The target is a thioredoxin family protein from Mycoplasma.

Target sequence: MLKVVKKDDKLDLSGPKNMVLFTATWCGMCSMFKPVVEEFVSKHDEVVVYSVDVDENRELAREYGVTSIPSYYIIENDKMVDSKVGFIPLPQLEKLVLG

Starting nanobody sequence: EVQLVESGGGVVQPGGSLRLSCAASGFTFSRSNMYWYRQAAGIERELIASILVNGVTSYVDSVKGRFTISRDNSENTMYLQMNSLRAEDTGLYYCTALEIIDYPDGVRFDEYWGQGTLVTVSS

Folding the sequences together gives this model.
């Protein structure tokens, strides 16, 4: 499931598989990564992906220490277990999130 | 050497206007997202306005319709026009920048902060 995070939304990261994805509309690699993420969530409905626009959610991005985009954080049961920066193809995203 | 120098702060009566400036040097201004933060005494800094490299602007609800952010890339300067000022607008106003640095699989941000300019709105 892909959820677009709005200003002041609370993220529910208590589930078993979550990814927090930071992007921006002016970021070309983020635009290229979007279809990869969309295909990923269509194949893996047990994963919740939160899409965060860094310009609309500047303070959330700062809280995560985001200095590069696209960047994404894998969180399981409220614990960050991995993270990555930059575009990757679908098989690598599957390996990162699902092992 | 990166510098962000705010100016234009001062003391003004409620309902008055001020125009803040932020002069930038030492980085590529035209490739930077620019922001105004403000900090009242005893409160955390709050983001109040942004202007992106593509010209898109946004504002926190408390300043919408009263404040206007703008930029002049030829002069490496960002502005904040503040109208209809209220006592709650009192605070230290910071200019900040996120310089966008491209690399093959994404972008990186370098963040810079100014020292701030004081705005006091008093009756």
């Amino acid at each position: 499931m892909l959820k677009v995070v709005k200003k002041d939304d609370k993220l529910d990261l208590s589930g078993p598989k979550n990814m927090v994805l930071f992007t921006a509309t002016w970021c070309g690699m983020c635009s290229m990564f979007k279809p990869v993420v969309e295909e990923f969530v269509s194949k893996h409905d047990e994963v919740v992906v939160y899409s965060v626009d860094v310009d609309e959610n500047r303070e959330l991005a700062r809280e995560y220490g985001v200095t590069s985009i696209p960047s994404y954080y894998i969180i399981e049961n409220d614990k960050m277990v991995d993270s990555k920066v930059g575009f990757i193809p679908l098989p690598q995203l599957e390996k990162l999130v699902l092992g | 050497e990166v510098q962000l120098v705010e100016s234009g702060g001062g003391v003004v009566q409620p309902g008055g206007s001020l125009r803040l400036s932020c002069a930038a040097s030492g980085f590529t201004f035209s490739r930077s997202n620019m922001y105004w933060y403000r900090q009242a005494a005893g409160i955390e800094r709050e983001l109040i306005a942004s202007i992106l490299v593509n010209g898109v602007t946004s504002y926190v609800d408390s300043v919408k319709g009263r404040f206007t952010i703008s930029r002049d890339n030829s002069e490496n300067t960002m502005y904040l026009q503040m109208n209809s000022l209220r006592a709650e607008d009192t605070g230290l106003y910071y200019c900040t920048a996120l310089e966008i640095i491209d690399y093959p699989d994404g972008v990186r941000f370098d963040e810079y902060w100014g020292q701030g300019t004081l705005v006091t709105v008093s009756s």

All structures and binding outcomes described here come from computation rather than experiment.

## Step 1: Positions 98, 100 and 109

Problem: What do L98Q, I100W and F109L do together in the binder's CDR3 loop?

Solution: Predicted affinity decreases, so the start remains the working design. Originally, L98 rests against target R58, I100 against W26, and F109 against W26, T67 and I69. The variant has no reliable modelled pose, and no single mutation can be blamed.

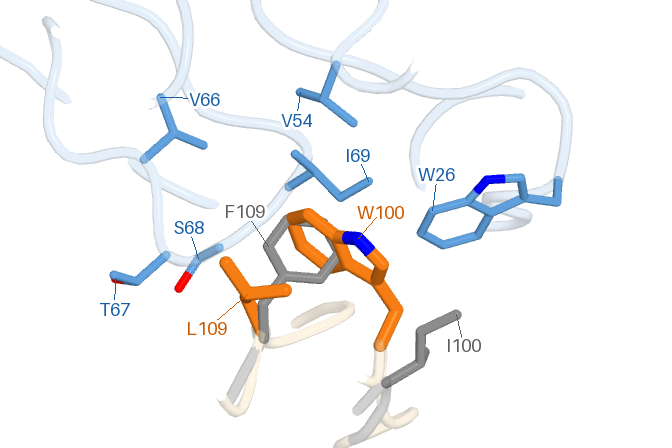
F109L and I100W are shown near target W26, T67 and I69, with old side chains gray, new ones orange and target residues blue. The close-ups each come from a single predicted structure, whose polar contacts are dashed; the description keeps to bonds found in a majority of the models.

## Step 2: Position 52

Problem: Does moving a side-chain branch with L52I in CDR2 matter?

Solution: Predicted affinity is about the same, and L52 stays. Both isomers lie against target D55, suggesting that either shape fits. Binder Y37, in the framework, loses its hydrogen bond to target E59 without evident cost.

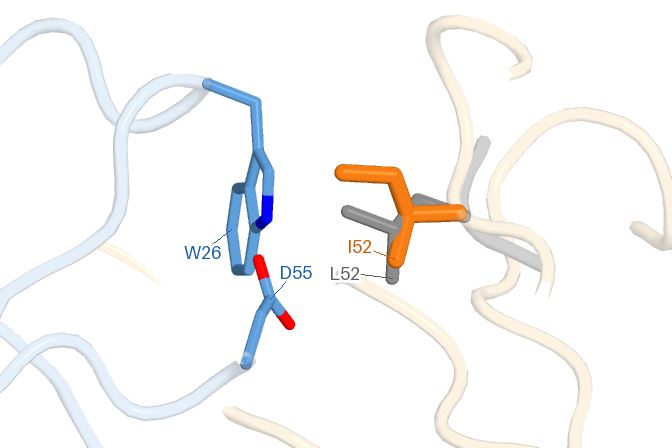
L52I is shown with target W26 and D55.

## Step 3: Position 107

Problem: What follows when V107I adds one carbon in CDR3?

Solution: The variant is predicted to bind worse and is set aside. V107 nestles against target W26 and I69 and forms a backbone hydrogen bond with I69. Space there may be tight, though the variant's placement is too uncertain to confirm this.

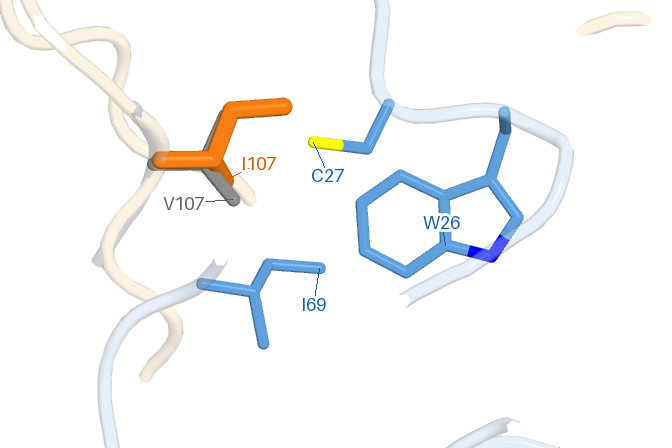
V107I is shown with target W26, C27 and I69.

## Step 4: Positions 53, 105 and 106

Problem: How does V53F in CDR2 fare alongside D105M and G106I in CDR3?

Solution: The combination comes out ahead in the prediction and becomes the working design. F53 reaches target W26, whereas valine has no steady partner. I106 settles against target V85, whereas glycine only grazes M29, I69 and P70. Binder F109 also gains contact with target V54.

In exchange, M105 makes only light contacts, giving up the aspartate's packing on target G86 and backbone bond to F87. Binder Y37 loses its bond to target E59, and V107 its packing on I69. Added hydrophobic contact plausibly outweighs these losses, but the mutations share the credit.

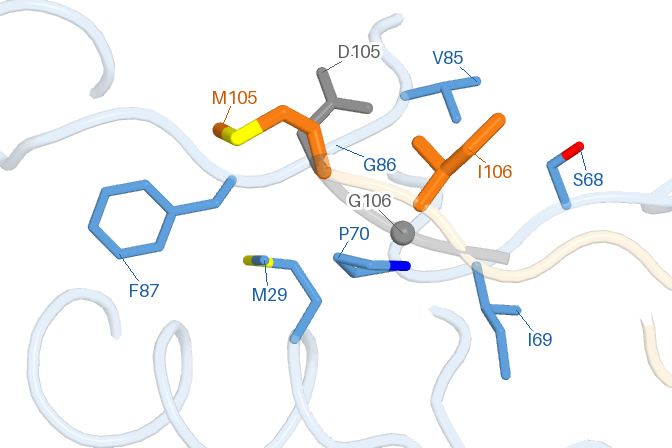
D105M and G106I are shown with target M29, V85, G86 and F87.

## Step 5: Position 109

Problem: What does F109L in CDR3 do on its own?

Solution: Predicted affinity increases, and L109 is carried forward. Phenylalanine contacts target V54, V66, T67 and I69; leucine contacts W26 and I69 and keeps the backbone bond to T67. Binder V107 regains its packing on target I69, so the smaller side chain may let the loop seat better. Step 1 includes this same mutation, showing that a group's result need not apply to each member.

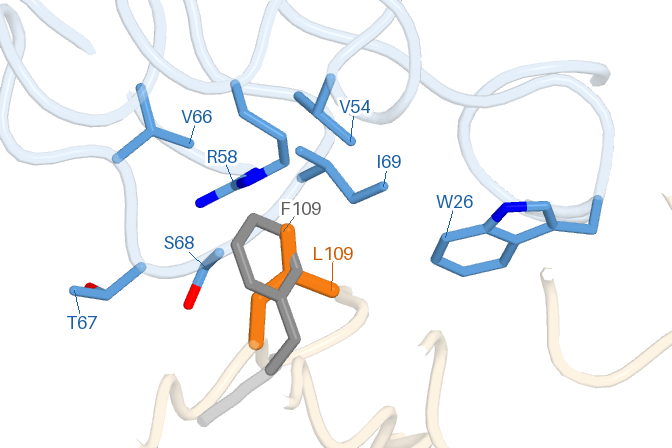
F109L is shown with target W26, V54, V66, T67 and I69.

## Step 6: Positions 105, 106 and 108

Problem: How does CDR3 respond to M105F, I106G and R108P?

Solution: Predicted affinity decreases sharply, and none is kept. The pose shifts: F105 only brushes target S68, G106 loses the isoleucine's contacts with S68 and V85, and P108 loses the arginine's light touch on T67 and S68. Binder Y37 also stops bonding to target R62. Flexible glycine and rigid proline may together reshape the loop, though their effects are not isolated.

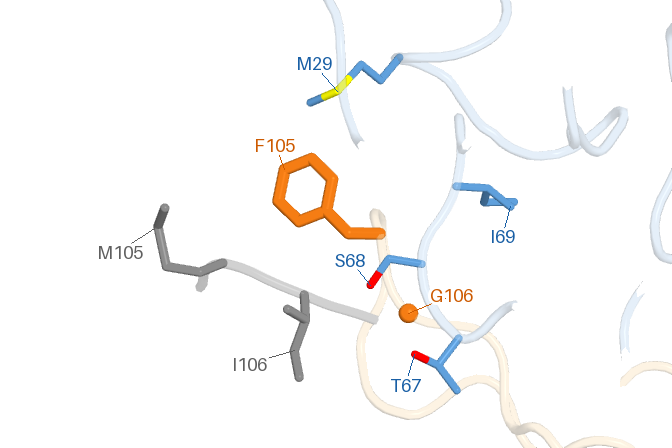
M105F and I106G are shown near target M29, T67, S68 and I69, with the old binder laid onto the new pose.

## Step 7: Positions 52, 108 and 109

Problem: What happens with L52R in CDR2 plus R108I and L109F in CDR3?

Solution: This variant comes out far behind in the prediction and is dropped. It replaces the leucines that meet target D55, W26 and I69, along with an arginine skimming T67 and S68. L109F undoes step 5 and may contribute, but no dependable pose is available to explain the loss.

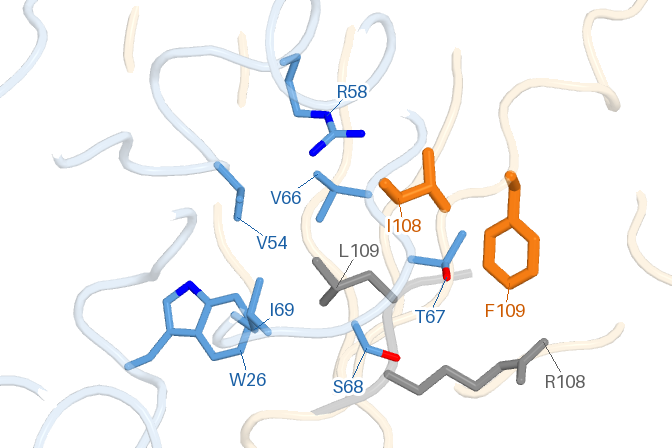
L109F and R108I are shown near target W26, T67, S68 and I69, with the variant laid onto the earlier pose.

## Step 8: Positions 53, 98 and 106

Problem: What is the effect of F53V in CDR2 with L98D and I106R in CDR3?

Solution: The binder is predicted to bind much worse, so the working design stands. The old residues lean on target W26, R58, and S68 with V85, respectively; the new ones cannot be placed with confidence. Aspartate might seem a natural partner for target R58, but shrinking one hydrophobic side chain and charging two others probably sacrifices too much packing.

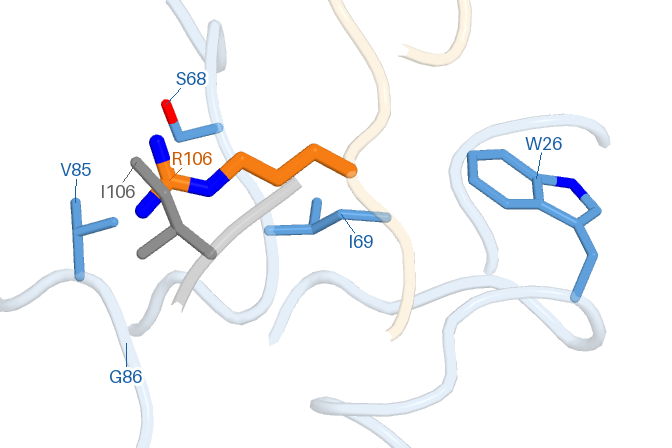
I106R is shown near target S68, V85 and G86, with the variant laid onto the earlier pose.

## Step 9: Position 56

Problem: Does introducing a hydroxyl with V56T in CDR2 change anything?

Solution: The two come out about level in the prediction, and V56 stays. Neither residue touches the target consistently, which likely explains the tolerance.

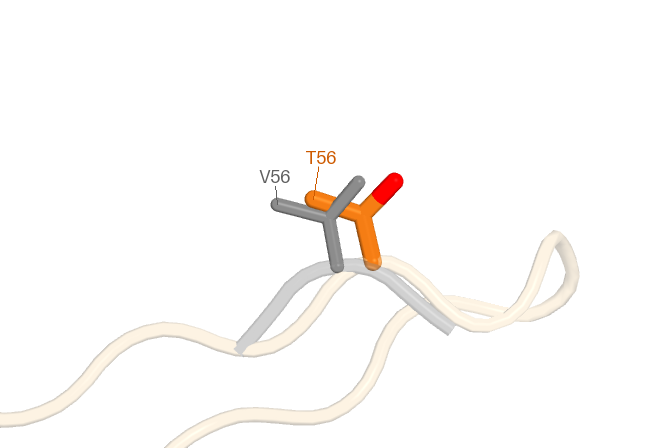
V56T is shown, with no target residue close enough to draw.

## Step 10: Positions 35, 105 and 107

Problem: How do Y35R in CDR1 and M105W and V107M in CDR3 combine?

Solution: Predicted affinity decreases greatly, and all three are discarded. Y35 hydrogen-bonds to target D55 and lies against R58. R35 adds a salt bridge to D55 but brings its positive charge close to R58.

W105 turns light contacts into packing on target M29 and a backbone bond to F87. M107 trades packing on target I69 for C27, keeping its W26 contact and backbone bond. Charge repulsion or a poorer fit at 107 could outweigh the new contacts.

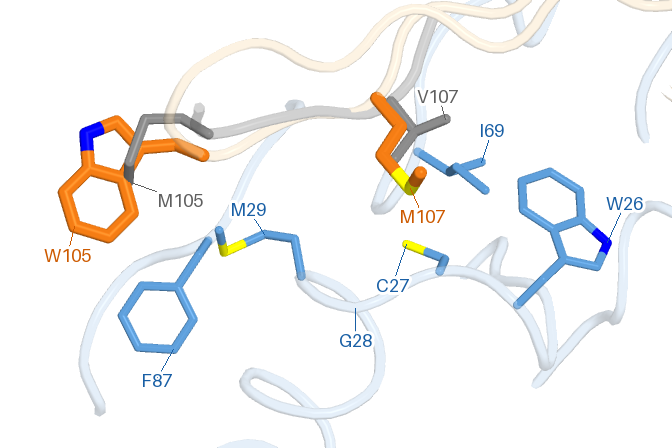
V107M and M105W are shown with target W26, C27, M29, I69 and F87.

## Step 11: Position 100

Problem: How does the isomer swap I100L in CDR3 turn out?

Solution: It comes out far behind in the prediction, so I100 remains. Isoleucine presses against target W26, while the leucine variant yields no trustworthy pose. Since the two match in size and are both hydrophobic, shape probably matters here.

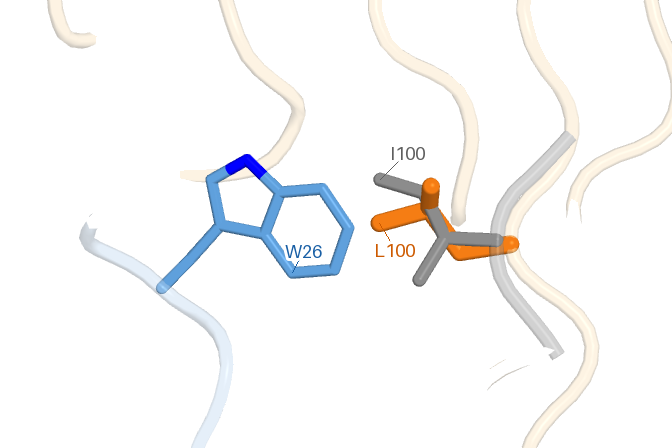
I100L is shown with target W26.

## Step 12: Position 107

Problem: What happens when V107T replaces a methyl with a hydroxyl in CDR3?

Solution: Predicted affinity decreases steeply, and valine is retained. The variant's binding geometry is uncertain, but a polar group plausibly suits the nonpolar surface of target W26 and I69 poorly. Together with step 3, this suggests that both size and polarity are constrained.

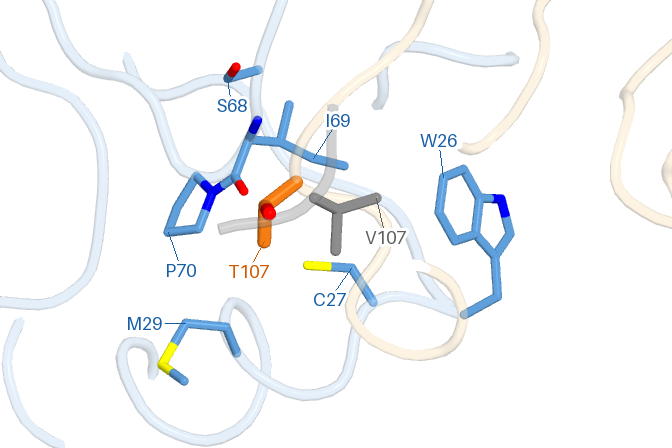
V107T is shown near target W26, C27 and I69, with the variant laid onto the earlier pose.

## Step 13: Position 53

Problem: What does exchanging a ring for a branched chain with F53L do in CDR2?

Solution: The leucine version is predicted to bind worse, so F53 stays. Both residues contact target W26, but binder V107 loses its own contact there. New packing of binder M105 on target F87 and L109 on T67 does not compensate. An aromatic ring may better match the flat tryptophan.

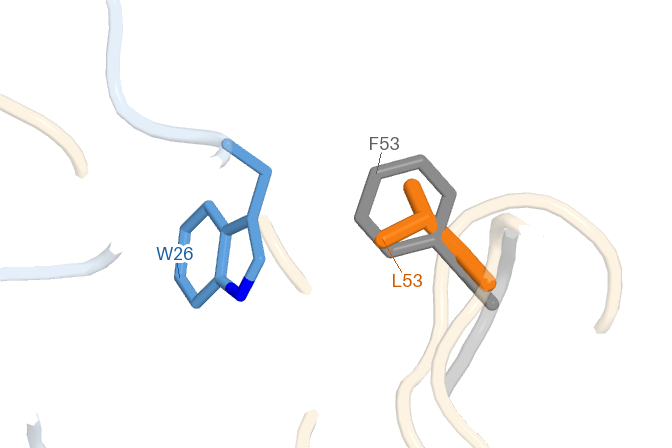
F53L is shown with target W26.

## Step 14: Position 111

Problem: How does E111D, a shorter acid in CDR3, compare?

Solution: Predicted affinity decreases, and E111 is kept. Both acids form salt bridges with target R58 and R62. However, binder Y37 loses its bond to R62 and L98 its packing on R58, although binder T96 gains a bond to R58. The shorter reach may draw these arginines away from their other partners.

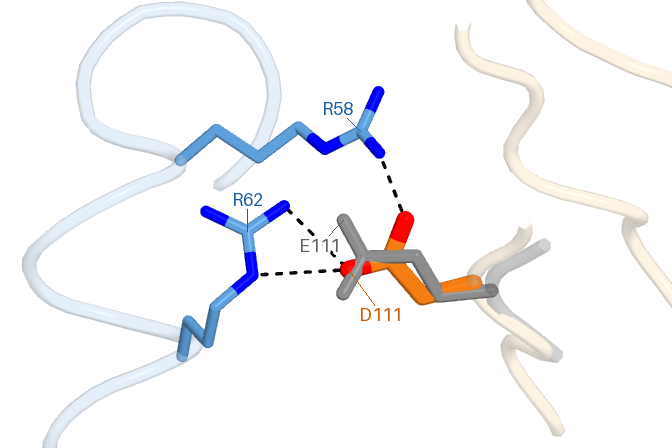
E111D is shown with target R58 and R62.

## Step 15: Position 108

Problem: What comes of removing a CDR3 charge with R108T?

Solution: The variant comes out behind in the prediction, leaving R108 in place. Both residues only skim target T67 and S68, so the contacts do not explain the difference.

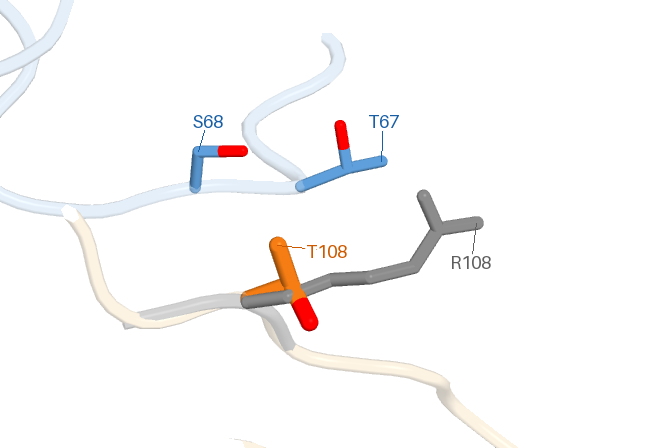
R108T is shown with target T67 and S68.

## Step 16: Position 105

Problem: What if M105D restores the starting residue in CDR3?

Solution: Predicted affinity hardly changes, and the working design keeps M105. Methionine lightly touches target M29, G86 and F87, and aspartate just the first two. This suggests that the gain in step 4 owes more to the other two mutations.

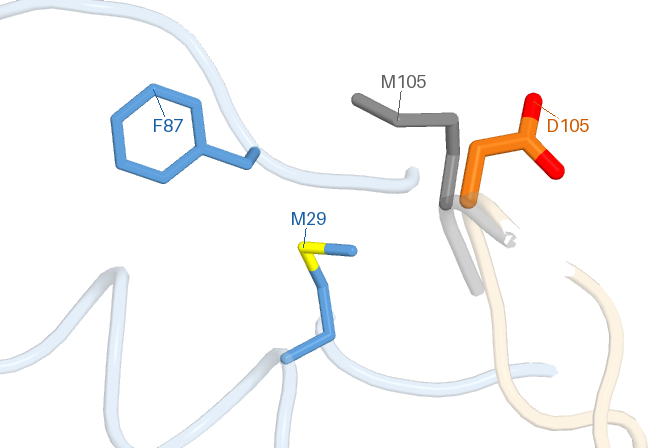
M105D is shown with target M29 and F87.

## Step 17: Position 106

Problem: How does an aromatic side chain fare with I106Y in CDR3?

Solution: The variant is predicted to bind better and becomes the working design. Tyrosine keeps the contacts with target S68 and V85. Its neighbour M105 gains packing and a backbone bond with target F87, while V107 loses packing on target I69. The ring may help by repositioning the adjoining backbone.

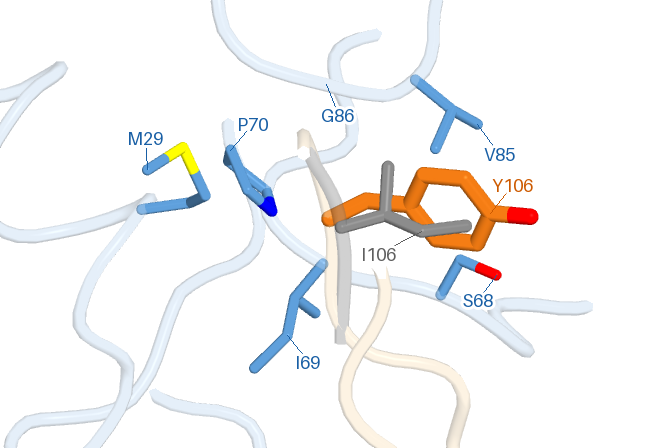
I106Y is shown with target S68, I69, V85 and G86.

## Step 18: Positions 103, 105 and 106

Problem: What do three CDR3 leucines, Y103L, M105L and Y106L, produce?

Solution: Predicted affinity decreases, and they are not adopted. Position 103 has no steady contact either way, 105 keeps its interactions with target F87, and 106 still meets S68 and V85. Binder V107 and L109 even gain contacts with target C27 and T67, respectively, so the contacts leave the decline unexplained.

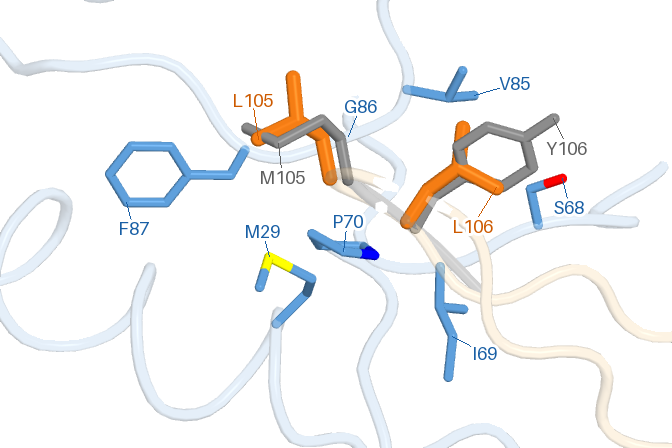
Y106L and M105L are shown with target S68, V85 and F87.

## The resulting design

The best design carries V53F, D105M, G106Y and F109L. It is predicted to bind far better than the start, with moderate confidence in the modelled interface.

Final sequence: EVQLVESGGGVVQPGGSLRLSCAASGFTFSRSNMYWYRQAAGIERELIASILFNGVTSYVDSVKGRFTISRDNSENTMYLQMNSLRAEDTGLYYCTALEIIDYPMYVRLDEYWGQGTLVTVSS

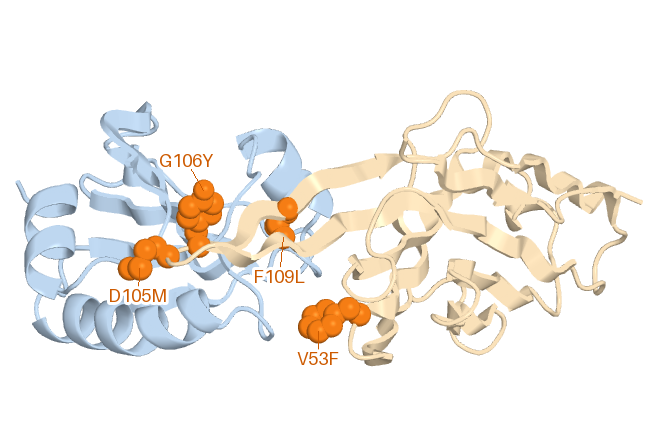
The final complex is shown with the target pale blue, the binder pale orange and side chains that differ from the start as orange spheres.

## What does this target want from a binder?

The predictions favor a closely fitted hydrophobic cluster around target W26: an aromatic ring at binder position 53, isoleucine at 100, valine at 107 and leucine at 109. They favor a CDR3 whose backbone at 105, 107 and 109 bonds to target F87, I69 and T67, with tyrosine at 106 lying against S68 and V85.

At the target's charged patch, the favored design has glutamate at 111 reaching R58 and R62, supported by binder L98 and Y37, while binder N33 and Y35 hydrogen-bond to target D55. Arginine is preferred at binder 108 for unclear reasons, whereas 52, 56 and 105 each tolerate the single swap tried.

The predictions argue against enlarging binder V107 or making it polar, reshaping I100, removing the F53 ring and shortening E111. More tentatively, since the evidence comes from combined mutations, they disfavor a positive charge at 35 beside target R58, charges replacing packing residues, and glycine or proline in the contacting stretch of CDR3.